# Side-chain swaps in a minibinder against a VapC ribonuclease

The site on this bacterial VapC toxin, a PIN domain ribonuclease, posed a problem of mixed chemistry. Its helices expose leucine, valine and phenylalanine side chains among glutamates, an aspartate and lysines. A binder has to cover the nonpolar surface while leaving the charged groups either paired or in water.

Target sequence: MKKDKVFIDTDVILDLLTEREPHFEAAVELFLQIQDKAILAYTSPVVIANIFYILNRRLDRKKAIQSLIKIKSLVKALNCGDRVIELALSSDFKDFEDSIQYYTALENNINILITRNVKDYKTANITISTPLEYIKSK

The starting design was a 66-residue minibinder that met this surface with two helices and a trailing loop.

Starting sequence: GEEEKRETYERLQKFFARKVAKIIAEYKAAPDKGSEAAEKELERLLILAGRQFEFLVKILVLPDNQ

Predicted structure:
């Protein structure tokens, strides 16, 4: 059976790492399936950098790196280069960072993007889903 | 440090104790309590809760990717 390939955005990872309610339980369930290799999970270097910045400010550098090492054992960072930036700059996304995530997923043939904020993404070419919606659709 | 990890572990224990209590209470209140289907669902939910707890301890408490 073919496994889903999913892109995971910053907030979903932070919900797990910071135990952020009401989203924490759905993030836990999603990442357990990722650990079980039932789902293949991806993200972008921009997401990794954002998580580092937030955790470094809230905790310290050592804890931020340790958390990211654990996340990297579960999630693979995709190539996010010049073409993704070019597409993002030409887009009409309300949030520029969201456009980077969307085009990173699209350009790497990842057809499912998992986010808390479905309304922030254009849905024309790939599936945009919350963790809870994704889990229930399985 | 060590104190923060202990506090996180205890927070996770309390969170999952409440989750288990809720799972059991919902089973006891179910109109099909005692049926094979209801007992299989109860077992599934309890096993899943245990796996979620172990995963979170690994990610949030343990010092490495073990």
């Amino acid at each position: 059976m073919k496994k889903d390939k999913v892109f995971i955005d910053t907030d979903v990872i932070l919900d797990l790492l910071t135990e952020r309610e009401p989203h924490f339980e759905a993030a836990v369930e999603l990442f357990l399936q990722i650990q079980d290799k039932a789902i293949l999970a991806y993200t972008s270097p921009v997401v990794i950098a954002n998580i580092f910045y937030i955790l470094n400010r809230r905790l310290d550098r050592k804890k931020a790196i340790q958390s990211l090492i654990k996340i990297k054992s579960l999630v693979k960072a995709l190539n996010c280069g010049d073409r993704v930036i070019e597409l993002a700059l030409s887009s009409d996304f309300k949030d520029f960072e969201d456009s980077i995530q969307y085009y990173t997923a699209l350009e790497n043939n990842i057809n499912i993007l998992i986010t808390r904020n479905v309304k922030d993404y254009k849905t024309a070419n790939i599936t945009i889903s919350t963790p809870l919606e994704y889990i229930k659709s399985k | 440090g060590e104190e923060e990890k202990r506090e996180t572990y205890e927070r996770l224990q309390k969170f999952f104790a409440r989750k288990v209590a809720k799972i059991i209470a919902e089973y006891k209140a179910a109109p099909d309590k005692g049926s094979e289907a209801a007992e299989k669902e109860l077992e599934r939910l309890l096993i899943l809760a245990g796996r979620q707890f172990e995963f979170l301890v690994k990610i949030l408490v343990l010092p490495d990717n073990q």

Nothing was measured in the laboratory; all structures and effects on binding described here were computed.

## Trial 1: Q52M

On this prediction, Q52M would make binding stronger. Gln52, on the binder's second helix, had rested against target Val28. Methionine kept that contact and extended to target Glu25 and Leu32, while binder Lys58 gained a hydrogen bond to target Gln35. A flexible, nonpolar side chain probably suited the valine and leucine better than an amide, which is costly to take out of water. The swap was carried forward.

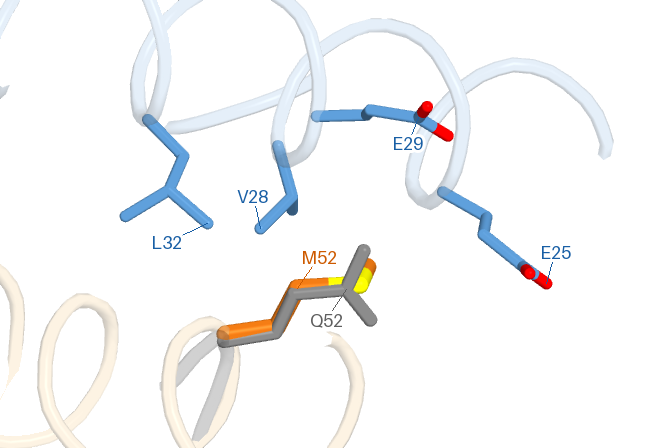
Q52M beside target Glu25, Val28, Glu29 and Leu32, with the old side chain in gray, the new one in orange and the target's residues in blue. These views use one predicted model apiece and draw its polar contacts as dashes; some don't hold up in repeat predictions, and the text doesn't count them.

## Trial 2: L56F

L56F was predicted to make the binder hold the target far less well. Leu56, on the binder's second helix, had sat against target Phe24 and Val28. The phenylalanine variant could not be placed reliably on the target, so there were no new contacts to interpret. A larger, rigid ring may have been too bulky for the space. Leucine stayed.

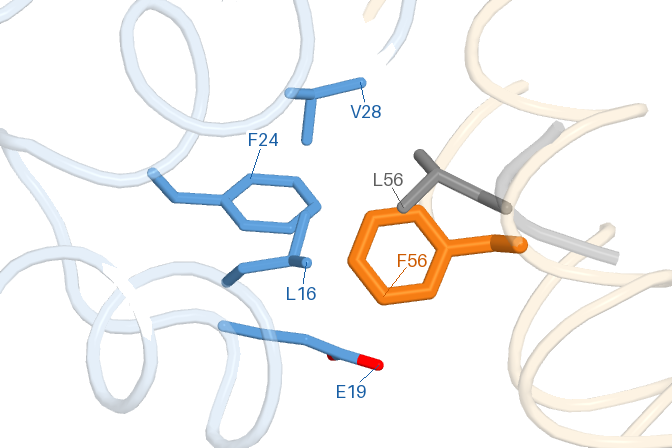
L56F with target Leu16, Glu19, Phe24 and Val28.

## Trial 3: K19V

The bottom line on K19V was essentially unaffected binding, as modelled. Lys19, on the binder's first helix, had lain along target Glu25 and formed a salt bridge with it, whereas valine hardly reached it. New salt bridges joined binder Arg18 to target Glu21 and binder Lys22 to target Glu25, which may have offset the loss. The swap was not kept.

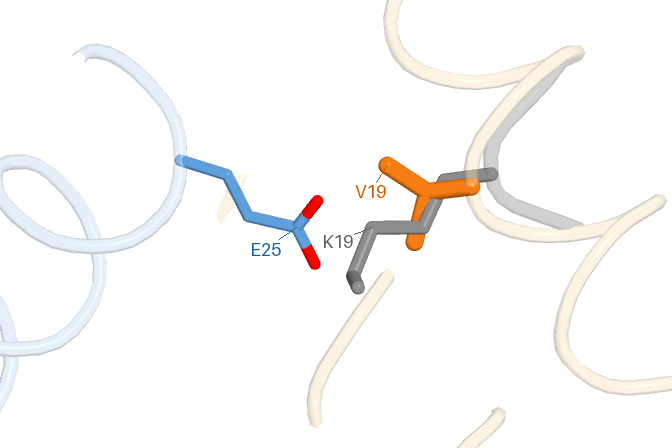
K19V with target Glu25.

## Trial 4: L12H

The model's output for L12H was greatly impaired binding. Leu12, on the binder's first helix, only grazed target Glu19, and histidine did the same. Elsewhere, binder Phe55 lost contact with target Leu32. The local contacts did not explain so large a drop, though a polar ring may have disturbed packing that leucine supported. The swap was dropped.

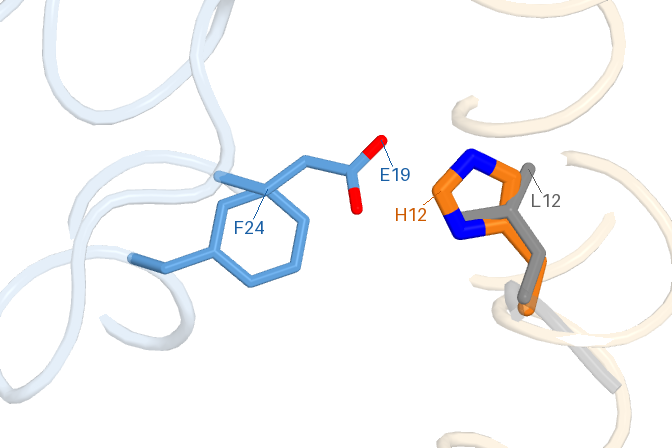
L12H with target Glu19 and Phe24.

## Trial 5: R51Y

Versus the best design so far, the R51Y variant was predicted to be much the weaker binder. Arg51, on the binder's second helix, had leaned on target Leu32 and formed a salt bridge with target Asp36. Tyrosine did neither and merely brushed target Gln35.

The binder shifted. Its Arg44 paired with target Asp36, and its Phe15 and Met52 met target Val28 and Phe31, respectively. However, binder Lys19 lost its bridge to target Glu25, binder Met52 left target Val28, and binder Phe55 left target Leu16. Arginine's charge and reach probably helped hold the helix in register, and it was retained.

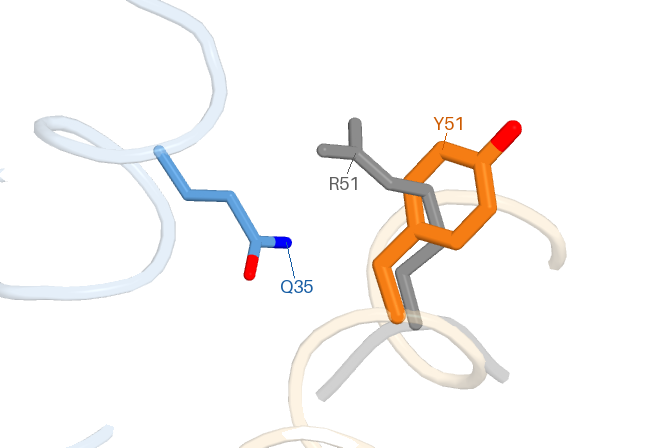
R51Y near target Gln35, with the old binder laid onto the new pose.

## Trial 6: R11K

On this prediction, R11K would weaken binding. Arg11, on the binder's first helix, had formed a salt bridge with Glu19 in a target loop. Lysine carried the same charge but made only marginal contact there. Arginine's longer reach and broad guanidinium group were probably needed for the pairing, and the swap was set aside.

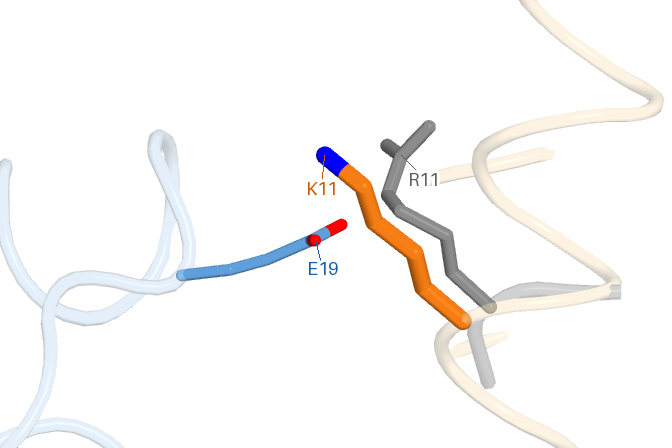
R11K with target Glu19.

## Trial 7: D64P

D64P made the design bind the target better, according to the model. Asp64, in the binder's trailing loop, had touched target Ile69. Proline spread across target Gln66, Ile69 and Lys70, although the backbone hydrogen bond between binder Lys58 and target Lys70 was lost. Proline offers a nonpolar ring and restricts the backbone, and either property could have helped the loop settle. D64P joined Q52M in the best design so far.

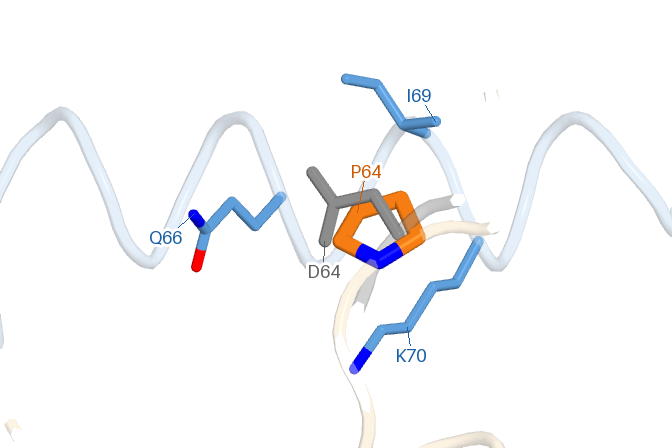
D64P with target Gln66, Ile69 and Lys70.

## Trial 8: R51V

The computed verdict on R51V was far poorer binding. Valine touched target Gln35 but gave up the arginine's contact with target Leu32 and its salt bridge to target Asp36. The binder moved again, bringing its Leu12 onto target Phe24 and its Phe15 onto target Val28. Binder Lys19 switched from target Glu25 to Glu29, binder Glu4 lost its bridge to target Lys63, and binder Met52 left target Val28.

A large and a small uncharged residue had now both displaced the binder, supporting an anchoring role for its Arg51, which stayed.

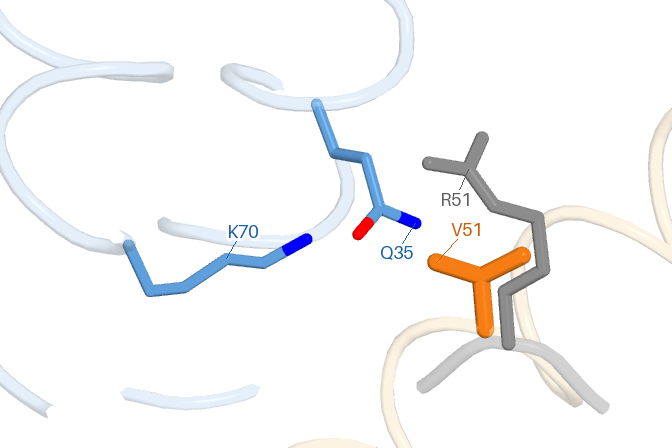
R51V near target Gln35 and Lys70, with the old binder laid onto the new pose.

## Trial 9: F55Y

For F55Y, the model returned severely impaired binding. Phe55, on the binder's second helix, had nestled among target Leu16, Phe31, Leu32, Gln35 and Leu74. Tyrosine lost target Leu16 and Leu74 while keeping the rest. Its hydroxyl was probably unwelcome at the nonpolar end of this pocket, where it would need extra room and a hydrogen-bond partner. Phenylalanine was retained.

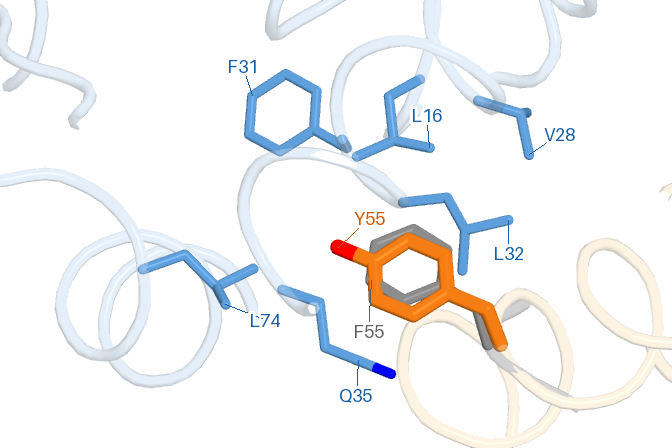
F55Y with target Leu16, Val28, Phe31, Leu32, Gln35 and Leu74.

## Trial 10: F15Y

Against the best design so far, the F15Y variant was expected to bind about equally well. Phe15, on the binder's first helix, had lain against target Phe24 and Glu25. Tyrosine preserved this and added hydrogen bonds to target Glu21 and Glu25, while binder Leu48 met target Glu29. The new bonds may only have replaced those the same groups made with water. The swap was not adopted.

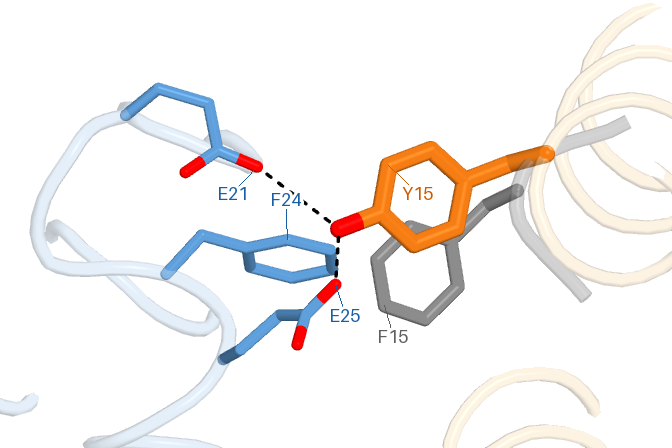
F15Y with target Glu21, Phe24 and Glu25.

## Trial 11: L12R

On this prediction, L12R would make binding far weaker. Arginine turned leucine's faint contact with target Glu19 into a salt bridge. Along the binder's second helix, however, Phe55 lost target Leu32, Lys58 lost its hydrogen bond to target Gln35, and Ile59 lost its backbone hydrogen bond with target Lys70. As with histidine, a polar residue here seemed to unsettle the wider interface. Leucine stayed.

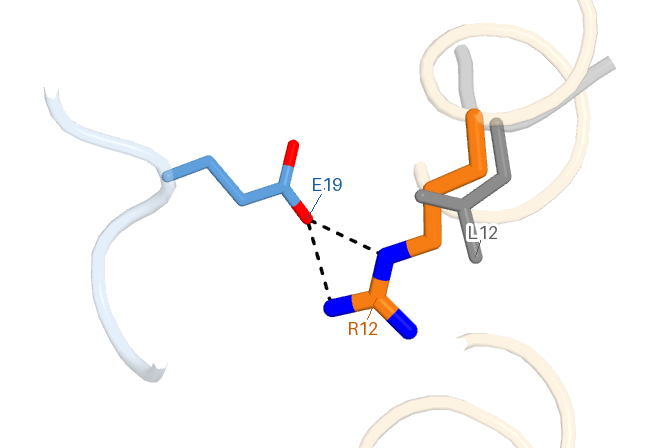
L12R with target Glu19.

## Trial 12: F15W

F15W was predicted to give the binder a better hold on the target. Tryptophan kept phenylalanine's contacts with target Phe24 and Glu25 and added a hydrogen bond to the latter. Since tyrosine had made hydrogen bonds here without benefit, the broader indole surface was the likelier source of the gain. The swap was carried forward with Q52M/D64P.

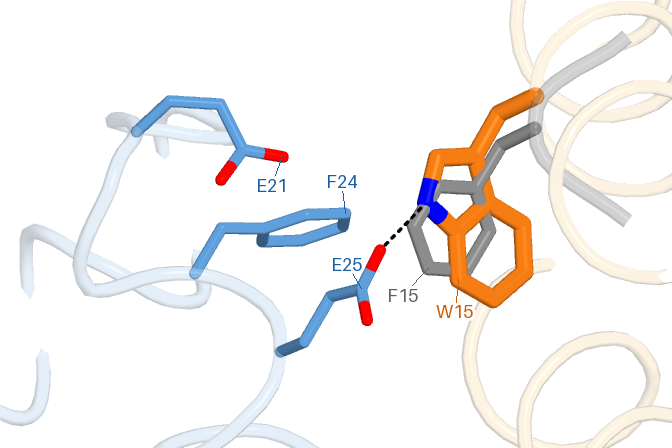
F15W with target Glu21, Phe24 and Glu25.

## Trial 13: K19V

The bottom line on K19V in this background was poorer predicted binding. Valine again gave up the packing and salt bridge with target Glu25, and binder Lys22 again took over the bridge. This time binder Trp15 also lost its hydrogen bond to target Glu25, and binder Met52 lost contact with target Glu29. The lysine may have mattered more with tryptophan one helical turn away, a reminder that a neutral result need not transfer between backgrounds. Lysine was kept.

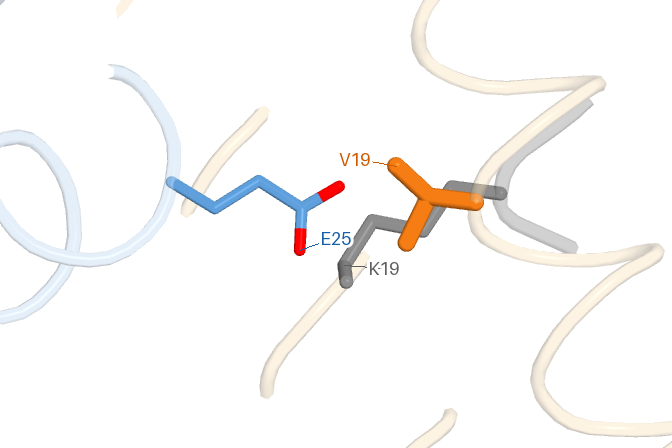
K19V beside target Glu25.

## Trial 14: F16H

The model's output for F16H was essentially unaltered binding. Neither residue at this position on the binder's first helix made lasting contact with the target, which probably explained the tolerance. Binder Lys19 stopped lying against target Glu25, at no evident cost. The swap was not taken up.

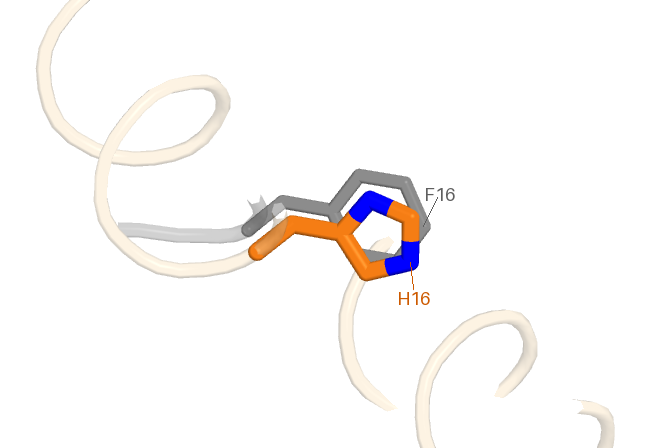
F16H, with no target residue close enough to be drawn.

## Trial 15: L48H/P63W

Versus the best design so far, the L48H/P63W variant was modelled as the weaker binder. On the binder's second helix, His48 kept leucine's contact with target Glu29 and added a hydrogen bond to it. In the binder's loop, Pro63 had skimmed target Lys70, whereas tryptophan lay against target Gln66 and Ser67.

Meanwhile, binder Lys19 and Met52 lost their packing with target Glu25, and binder Ile59 lost its backbone hydrogen bond with target Lys70. The losses apparently outweighed the gains, but neither swap was tested alone, so the cause could not be assigned. Both were dropped.

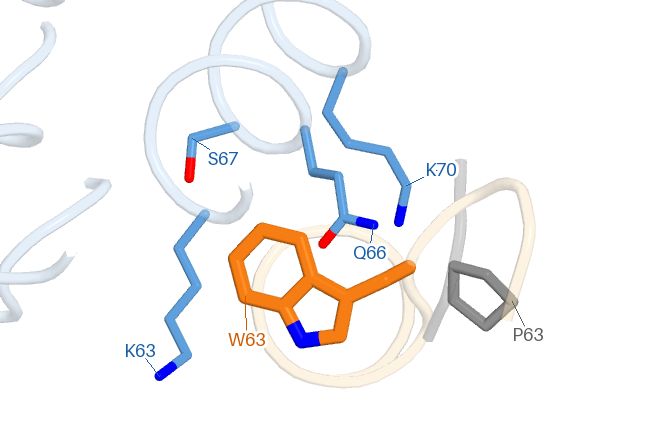
P63W with target Lys63, Gln66, Ser67 and Lys70.

## Trial 16: K22R

On this prediction, K22R would leave binding about the same. Lys22, on the binder's first helix, had no persistent partner on the target, while arginine formed a salt bridge with target Glu25. That glutamate was already paired with binder Lys19, so another positive charge may have added little. The best design so far was unchanged.

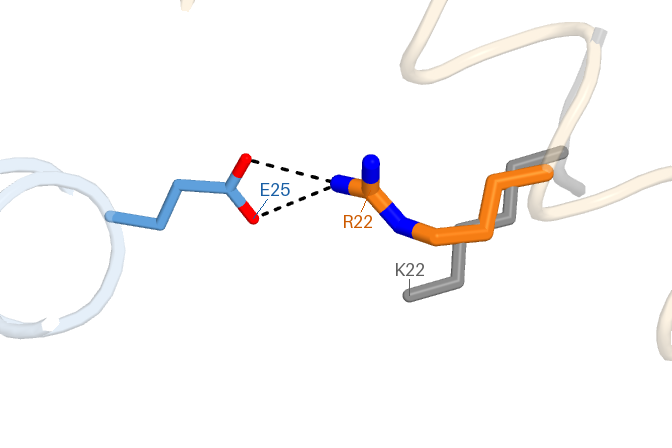
K22R with target Glu25.

## Trial 17: W15V/L56W

W15V/L56W made the design bind far worse in the model. Binder Val15 lost the tryptophan's contacts with target Phe24 and Glu25, including the hydrogen bond, and binder Lys19 no longer lay along that glutamate. Binder Trp56 touched target Phe24 and Val28, as leucine had. Lost aromatic surface at position 15, crowding at position 56, or both could have been responsible. Neither swap was kept.

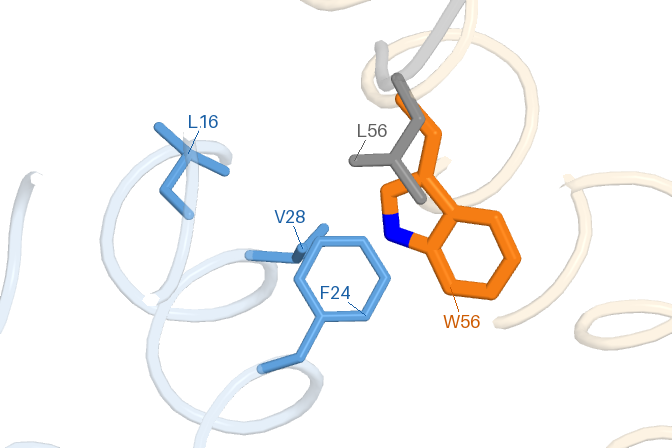
L56W with target Leu16, Phe24 and Val28.

## Trial 18: K22R/L56A

The computed verdict on K22R/L56A was improved binding. Binder Arg22 again bridged to target Glu25, while binder Ala56 scarcely reached target Phe24 and Val28, where leucine had rested. Other binder residues closed in: Leu12 met target Phe24, Trp15 met target Val28, and Ile59 met target Leu16. Binder Trp15 gave up its hydrogen bond to target Glu25.

Because K22R alone had been neutral, the gain probably came from L56A, alone or together with the arginine. A smaller side chain may have let its neighbours seat more closely. Both swaps were kept.

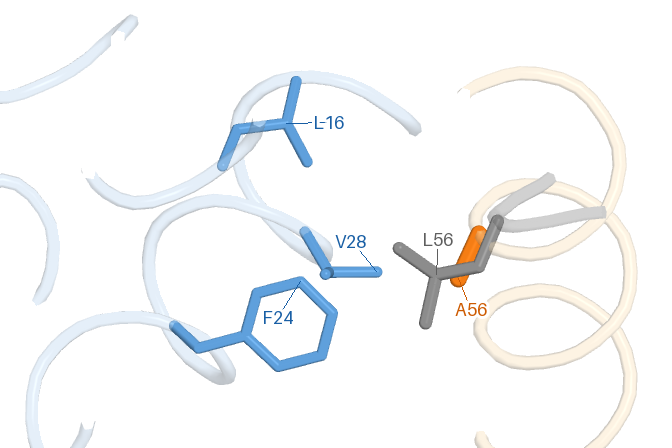
L56A with target Leu16, Phe24 and Val28.

## The resulting design

The best design overall carried F15W/K22R/Q52M/L56A/D64P. It was predicted to bind far better than the starting design, and its interface was modelled with confidence.

Final sequence: GEEEKRETYERLQKWFARKVARIIAEYKAAPDKGSEAAEKELERLLILAGRMFEFAVKILVLPPNQ

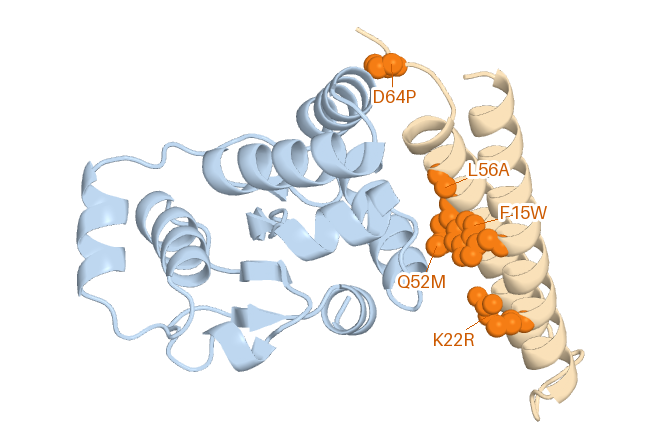
The whole final complex, with the target in pale blue, the binder in pale orange and the side chains that differ from the start as orange spheres.

## What this target wants from a binder

The predictions favored a closely fitted nonpolar centre. On the binder, that meant phenylalanine at 55 for the pocket lined by target Leu16, Phe31, Leu32 and Leu74, methionine at 52 over target Val28, and tryptophan at 15 across target Phe24, Glu25 and Val28. Leucine was preferred at binder position 12, and a small residue at 56, although alanine was tested only alongside K22R. In the loop, proline at 64 suited target Gln66, Ile69 and Lys70.

Around that centre, they favored long, positive binder side chains: Arg51 for target Asp36, Arg11 for target Glu19 and, in the later background, Lys19 for target Glu25. Binder Glu4 paired with target Lys63, binder Leu60 covered target Leu17, Glu19 and Phe24, and binder Lys58, Ile59 and Leu62 made backbone hydrogen bonds with target Lys70, but these positions were never varied.

The predictions argued against uncharged replacements at binder position 51, lysine at 11, polar residues at 12, a hydroxyl at 55 and, probably, aromatic bulk at 56. An added hydrogen bond or salt bridge was not enough by itself, and the favored variants were those that broadened packing while leaving the anchoring salt bridges in place.